Refining a minibinder against a YgjP-like metallopeptidase domain

Target, a YgjP-like metallopeptidase domain-containing protein from the Terrabacteria group: MKYRYKDLDLELIYNYKPQNKHTYLRAKGNVVTINSFKRFNEADVNRFLESVYPKLKVQIKREEVITSKRPSIHIFGVERLVITKIDSFDDVSLINDNIIIHTTNMDYSYNKMLVYNYYANLLKKFLDDNYKKILAFFPEIKIPPTIHFNTMKTAYGKYNKKDNSITLAVTICKYHFEYIKLIIAHELTHCLYMNHQDEFYLRLNKVIPNAKRYQHMLRKIQYNDYF

Starting binder, 86 residues: MLILELEEEYDVKGDYDVARSAAVYLAQEYGRDFGVKGLKATETTLSPNVVEVIFEKDNFKMTAIIIKKDDGSYKVKTKVTVEMPQ

Folding the sequences together gives this model.
């Protein structure tokens, strides 16, 4: 029978099964089948549907999509599909334009950690290839800051004057390398100018022309990455 | 006791590894949705073109049936079962 519950349009099928010891709710698309040893009135059905509503809503909204939907992440501005294989070892690699995750633990948070470690390794290689070139724009810096990585979400990078270090968020690996250069140059400029808006950007622009515009563009990037 | 059963099916382009990864992805999403950690996967070849993968822990079970179609693509059918107190 057709049944409206909140924002859901269901086809509800109720079967009285007095020999059953449990109530079963089955959902496939918009078809919901209740097999129960209890006789239900409308109030009972509504109470039952409310208890499972969040999960049922997600299931039903996907009913008309017949597409393979695969997780993806960005690396240096490029979207990569993720293929996860349960295995006896952990590894993250780029093979044939896809990210292949071998994992000993299939939990989401564990695999996020594997991917974030992979990002850190890619950023280390980026710095090996690029940090001296960026530093060459800053002859005023006599002792180059050391670079650390972490999983911070509140900033792309931070300069710490006390220990002369820059901390980079591993997730900046998602962005095109020119944005990564901009982030590093921004933190290096803090070695010279802490909070002066005009002099800060005048200096940064000598390294990255139109730096303020590119920082604005960077902040508007919204990736729907799985990790 | 309430037993929730959720069924879905997908057409998947790609090889077996791609189809199997789609099943892992769904198990990860449902595992987060139901607060399940430490899922274990058991794979059984039912026939040359049909593989069953069972992901389970505690009161959660997801069965994925991975079917190789004649055109070389895959169909993945999933059934999630969760036992819930009422």
């Amino acid at each position: 029978m057709k049944y409206r519950y909140k924002d859901l349009d269901l086809e509800l099928i109720y079967n009285y099964k007095p020999q059953n010891k449990h109530t079963y709710l089955r959902a496939k698309g918009n078809v919901v089948t209740i097999n129960s040893f209890k006789r239900f009135n409308e109030a009972d059905v509504n109470r039952f549907l409310e208890s499972v509503y969040p999960k049922l809503k997600v299931q039903i909204k996907r009913e008309e999509v017949i597409t393979s939907k695969r997780p993806s992440i960005h690396i240096f501005g490029v979207e990569r599909l993720v293929i996860t294989k349960i295995d006896s070892f952990d590894d993250v690699s780029l093979i044939n334009d896809n990210i292949i995750i071998h994992t000993t633990n299939m939990d989401y948070s564990y695999n996020k950690m594997l991917v974030y470690n992979y990002y850190a390794n890619l950023l280390k290689k980026f710095l090996d290839d690029n940090y001296k070139k960026i530093l060459a724009f800053f002859p005023e810096i006599k002792i180059p800051p050391t670079i650390h990585f972490n999983t911070m979400k509140t900033a792309y990078g931070k300069y710490n004057k006390k220990d002369n270090s820059i901390t980079l968020a591993v997730t900046i690996c998602k962005y095109h390398f020119e944005y990564i250069k901009l982030i590093i140059a921004h933190e290096l400029t803090h070695c010279l100018y802490m909070n002066h808006q005009d002099e800060f950007y005048l200096r940064l622009n000598k390294v990255i022309p139109n730096a303020k515009r590119y920082q604005h563009m960077l902040r508007k990037i919204q990736y729907n990455d799985y990790f | 006791m309430l037993i929730l059963e959720l069924e879905e099916e997908y057409d998947v382009k790609g090889d077996y590894d791609v189809a199997r990864s789609a099943a892992v992805y769904l198990a990860q999403e449902y595992g987060r949705d139901f607060g399940v950690k430490g899922l274990k996967a058991t794979e059984t070849t039912l026939s040359p073109n049909v593989v069953e993968v069972i992901f389970e822990k505690d009161n959660f079970k997801m069965t994925a049936i991975i079917i190789k179609k004649d055109d070389g693509s895959y169909k993945v059918k999933t059934k999630v079962t969760v036992e819930m107190p009422q």

The binder's first strand pairs with the target strand running from Thr23 to Ala27. Its first helix lies across target residues including Lys55, Pro71, Thr84, Met106 and Tyr226. Nothing here is measured in a lab: the structures are computed, and each effect is judged from the predicted interface. Every step makes replacements in the current lead, initially the starting binder.

1. E7D and F34Q come first. Binder Glu7 pairs its backbone with target Ala27 and rests on Lys28, while binder Phe34 lies against target Lys55. Predicted affinity shows no real departure from the current lead, which stays. Asp7 adds a salt bridge to target Arg26, and Gln34 only grazes Lys55. These changes may offset each other, or neither may matter much.

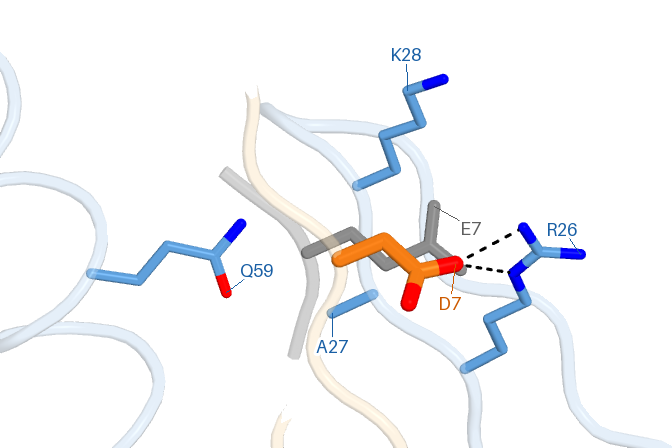
E7D beside target Arg26, Ala27, Lys28 and Gln59, with the old side chain gray, the new one orange and target residues blue. These views use one predicted model apiece and draw its polar contacts as dashes; the text goes by what most predictions agree on, which may be fewer bonds.

2. E7D now comes with F34Y, altering the same residues beside target Ala27, Lys28 and Lys55. It would seem that the pair leaves predicted affinity where it was, so the lead is unchanged. Asp7 again bridges to Arg26, and Tyr34 keeps the Lys55 contact. Even with a ring retained at 34, the added salt bridge appears to buy little.

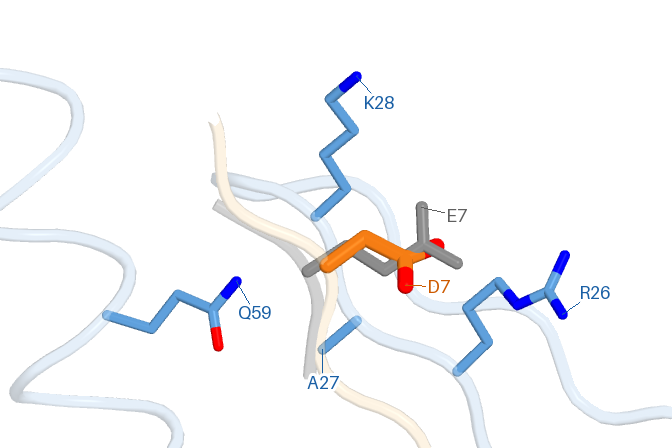
E7D with target Arg26, Ala27, Lys28 and Gln59.

3. R32I replaces a binder helix arginine that leans on target Tyr108. Where this replacement is made, modelled affinity falls steeply, and it is discarded. Ile32 still touches Tyr108, so the contacts do not explain the drop. Perhaps a short, branched side chain cannot match arginine's reach and charge beside an aromatic ring.

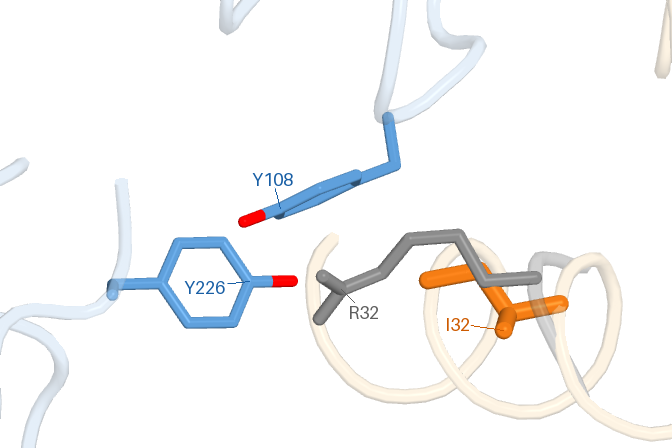
R32I with target Tyr108 and Tyr226.

4. E7P and Y25H alter binder Glu7, beside target Ala27 and Lys28, and binder Tyr25, which sits against target Pro71 and Tyr226. In predicted binding, the advantage goes to the variant, which becomes the current lead. Pro7 rests on target Arg26, though proline lacks the amide hydrogen for the old backbone bond to Ala27. His25 keeps tyrosine's partners, reaches target Val82 and Thr84, and hydrogen-bonds to Thr84 and, through its backbone, Tyr226. A smaller polar ring plausibly fits better here, but neither replacement can be credited alone.

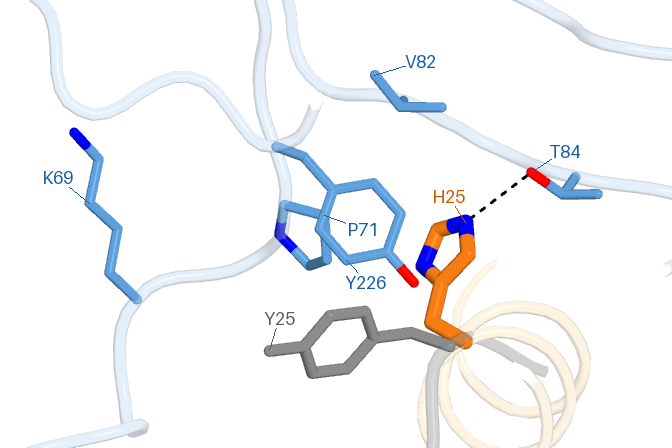
Y25H among target Lys69, Pro71, Val82, Thr84 and Tyr226.

5. A27M enlarges a binder helix residue that just brushes target Met106. With it in place, the binder is predicted to bind more loosely, and Ala27 stays. Met27 does settle against Met106, but binder Gln28 loses its packing there. The added bulk probably displaces a useful neighbor.

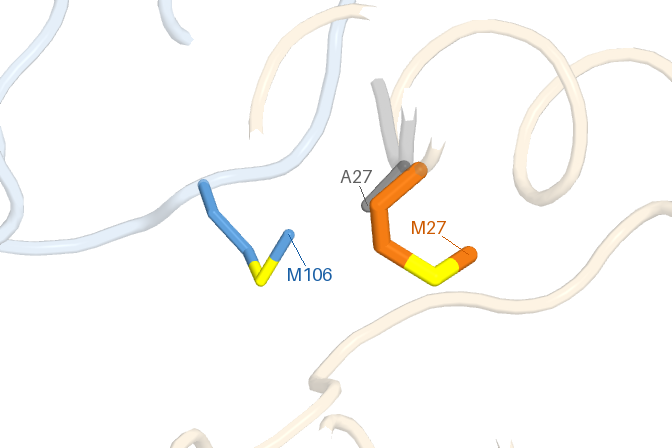
A27M next to target Met106.

6. E29D and F55L shorten binder Glu29, which forms a salt bridge with target Arg62 and touches Tyr226, and binder Phe55, which contacts target Met106. This variant may well bind less tightly than the current lead, according to the prediction, and is dropped. Asp29 gives up the salt bridge and hydrogen-bonds to Tyr226, while Leu55 still meets Met106. Either lost reach or the missing ring could be responsible.

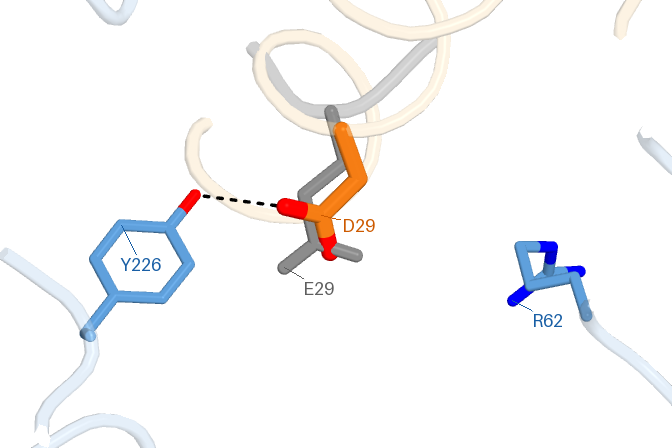
E29D with target Arg62 and Tyr226.

7. Q28E accompanies E29D. Binder Gln28 lies on target Met106 and hydrogen-bonds to its backbone and to Tyr226, while binder Glu29 bridges to target Arg62. Computed affinity shows a large decline from the current lead, so neither is kept. Asp29 again lets go of Arg62. Glu28 bonds to target Asn111 and Tyr226 but leaves Met106, and binder Gly38 loses its bond to target Asp107. Glutamate cannot donate a hydrogen bond to a backbone carbonyl, and its charge may be unwelcome near Asp107.

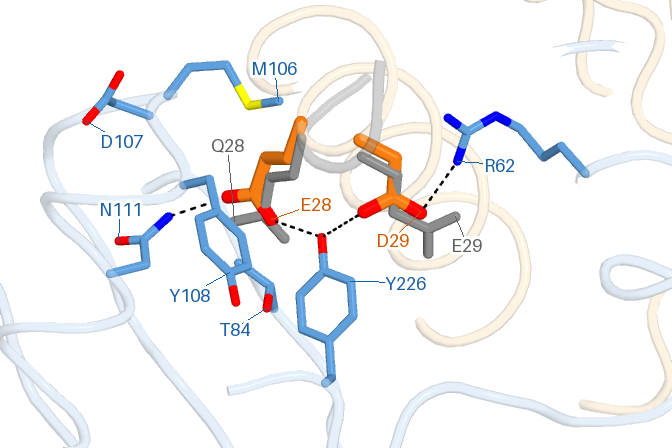
Q28E and E29D with target Arg62, Met106, Asp107, Tyr108, Asn111 and Tyr226.

8. H25Y and F55Y put tyrosine in place of binder His25, which nestles among target Pro71, Val82, Thr84 and Tyr226, and binder Phe55, beside target Met106. The pair appears to leave predicted affinity lower, and the lead stands. Tyr25 reaches target Ile66 but loses Val82, Thr84 and histidine's hydrogen bonds, while Tyr55 still contacts Met106. This fits a preference for histidine at 25, although the new hydroxyl at 55 could also cost something.

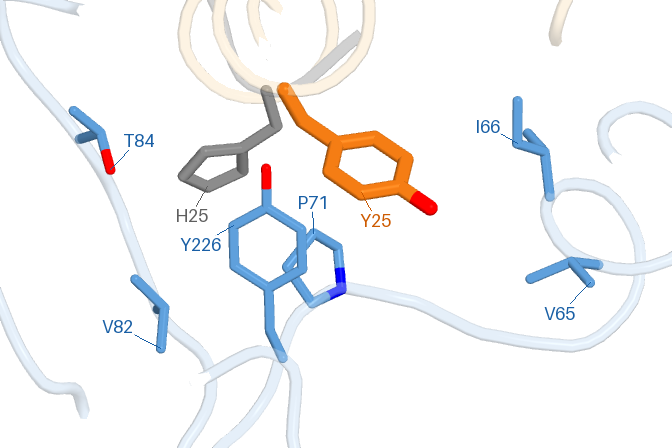
H25Y among target Val65, Ile66, Pro71, Val82, Thr84 and Tyr226.

9. L6Q and F34Y add polar groups at binder Leu6, touching target Ala27 and Gln59, and binder Phe34, touching target Lys55 and Val58. Where both are made, modelled affinity is preserved, and the lead stays. Tyr34 keeps the same partners. Gln6 hydrogen-bonds to Gln59 and the Lys55 backbone, but binder Glu8 and Tyr30 lose their bonds to Gln59. The network seems rearranged rather than strengthened.

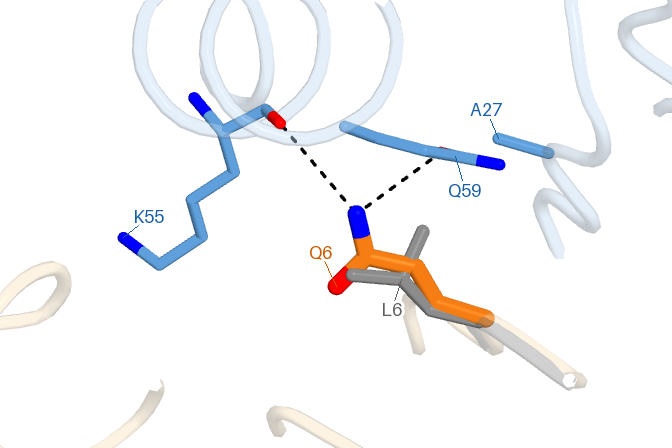
L6Q with target Ala27, Lys55 and Gln59.

10. E8I replaces a binder strand glutamate that hydrogen-bonds to target Gln59 and forms a salt bridge with Arg62. Against the current lead, predicted binding favors the variant, which takes over. Ile8 packs along target Gln59, Arg62, Glu63 and Ile66, and binder Tyr10 and Leu26 also meet this helix. Covering Ile66 and the carbon stems of the polar side chains is probably worth more than an exposed salt bridge. Removing negative charge near Glu63 may help too.

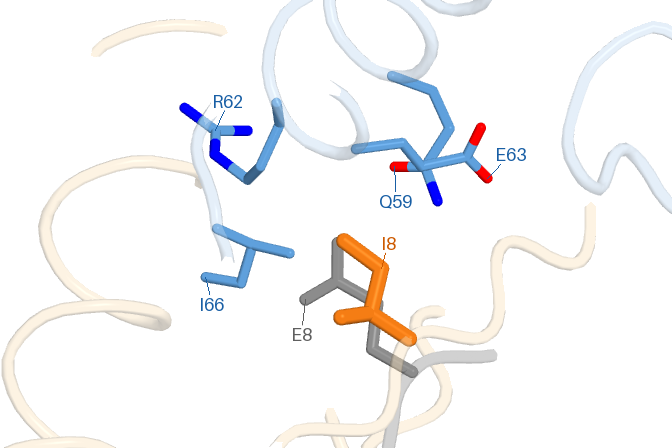
E8I against target Gln59, Arg62, Glu63 and Ile66.

11. E29D now appears alone, shortening the binder glutamate that touches target Arg62 and Tyr226. Once it is made, the binder is expected to bind as before, and Glu29 is retained. Asp29 trades the salt bridge for a hydrogen bond to Tyr226. This points toward F55L and Q28E as the causes of the declines in steps 6 and 7, though those steps used a lead without Ile8.

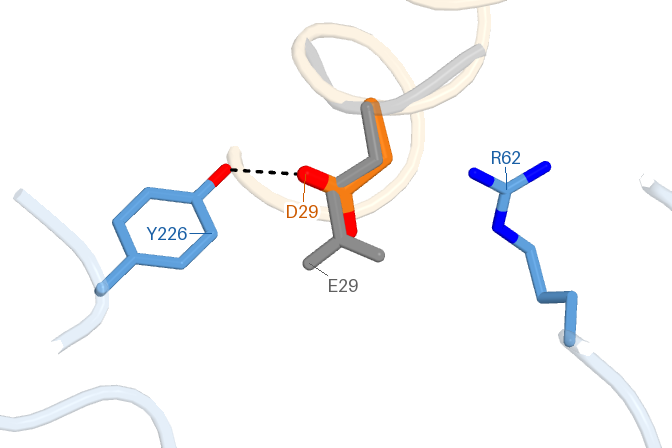
E29D beside target Arg62 and Tyr226.

12. V36A trims a binder loop residue that only skims target Asp107. Taken alone, it is predicted to bind about as tightly as the current lead, and is not adopted. Ala36 is just as marginal a contact, suggesting that this side chain contributes little.

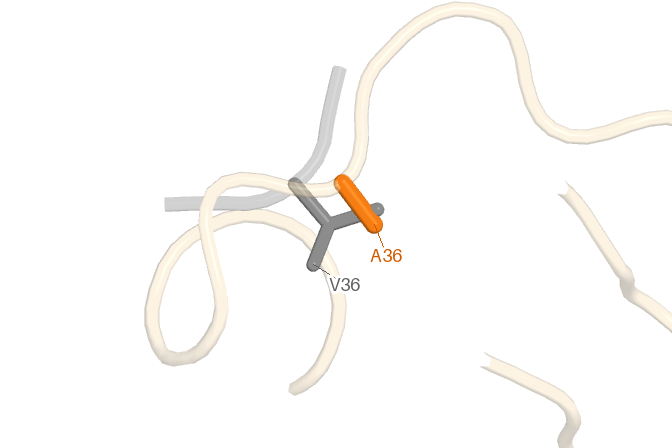
V36A, with no target residue near enough to be drawn.

13. L6F enlarges binder Leu6, which now rests on target Gln59. Computed affinity does not depart from that of the lead, so leucine stays. Phe6 also reaches target Ala27 and Lys55, but binder Pro7 loses a backbone hydrogen bond to Gln59. As in step 9, gains and losses may cancel.

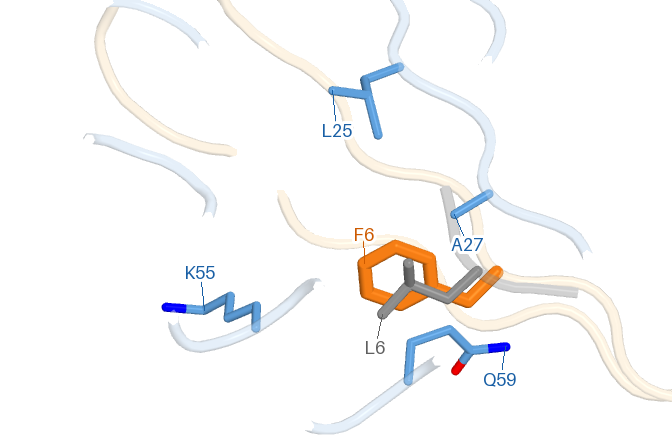
L6F with target Leu25, Ala27, Lys55 and Gln59.

14. H25Q and Q28E alter binder His25, hydrogen-bonded to target Thr84 and Tyr226, and binder Gln28, bonded to the target's Met106 backbone and Tyr226. It would seem that together they lower predicted affinity, and both are set aside. Gln25 preserves histidine's hydrogen bonds but packs less broadly. Glu28 again loses the bond to the Met106 backbone, and binder Gly38 again releases target Asp107. The repetition casts suspicion on Q28E without isolating it.

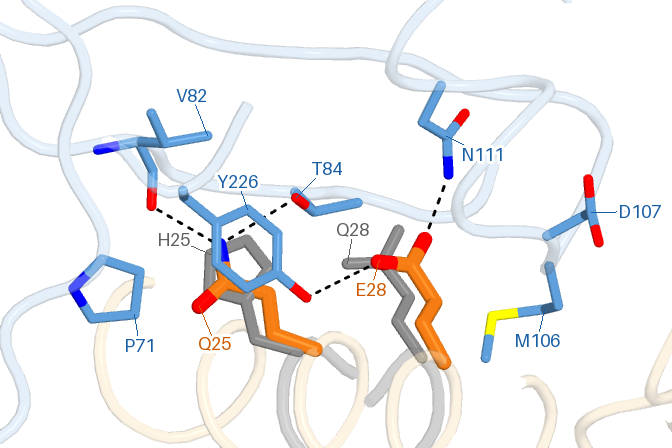
Q28E and H25Q with target Pro71, Val82, Thr84, Met106, Asp107, Asn111 and Tyr226.

15. K13V and M84F change two binder loop residues: Lys13 hardly reaches target Arg70, and Met84 lies on target Val52 and Lys55. With both made, modelled affinity holds steady, and the lead is unchanged. Val13 remains peripheral, while Phe84 extends to target Ser51. Methionine may already cover the useful part of this patch.

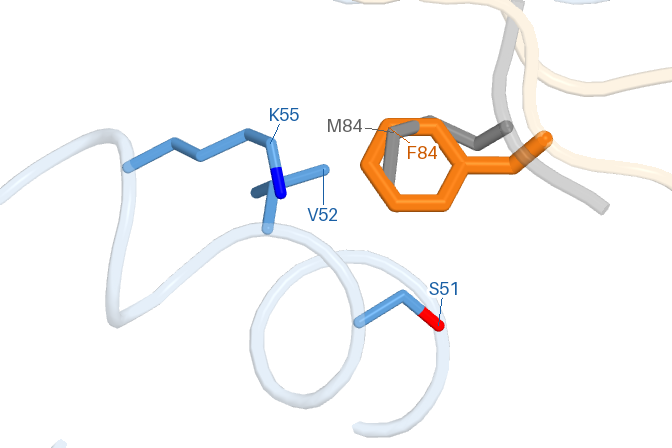
M84F against target Ser51, Val52 and Lys55.

16. F34L removes the binder ring lying on target Lys55 and Val58. Predicted binding is a tie with the current lead, which stays. Leu34 keeps both partners, so an aromatic ring seems unnecessary here.

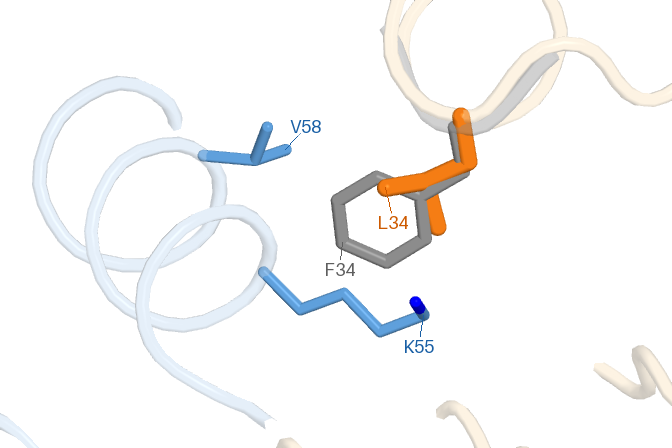
F34L with target Lys55 and Val58.

The best design overall carries E7P, Y25H and E8I, and is predicted to bind far better than the start, with a confidently modelled interface.

Final binder: MLILELPIEYDVKGDYDVARSAAVHLAQEYGRDFGVKGLKATETTLSPNVVEVIFEKDNFKMTAIIIKKDDGSYKVKTKVTVEMPQ

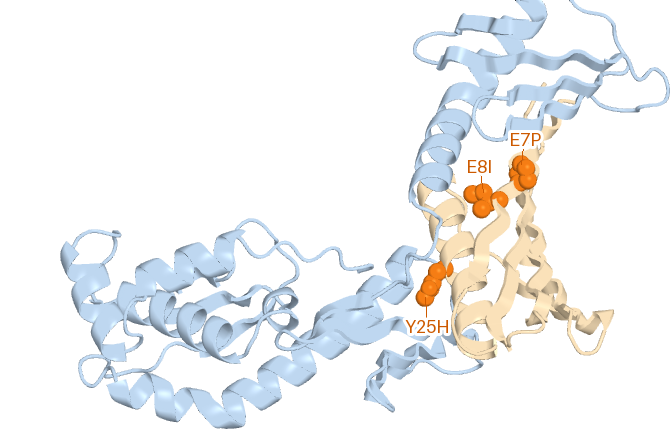
The final complex, with the target pale blue, the binder pale orange and side chains that differ from the start as orange spheres.

For this target, the predictions favor a binder whose first strand pairs with target Thr23 to Ala27 and places a hydrophobic side chain, here Ile8, against the target helix from Gln59 to Ile66. Along the binder helix, they favor a compact polar ring at 25 for target Thr84 and Tyr226, a result obtained together with Pro7. They also favor a small residue at 27, a neutral hydrogen-bond donor at 28 for the target's Met106 backbone, and arginine at 32 against target Tyr108. Phenylalanine is the safest choice at binder position 55, though its replacements were never tested alone.

Binder positions 6, 13, 29, 34, 36 and 84 look tolerant of the replacements tried. The predictions argue against methionine at 27, isoleucine at 32 and, less certainly, glutamate at 28. They also give little reason to chase an exposed salt bridge or extra contacts that displace existing ones.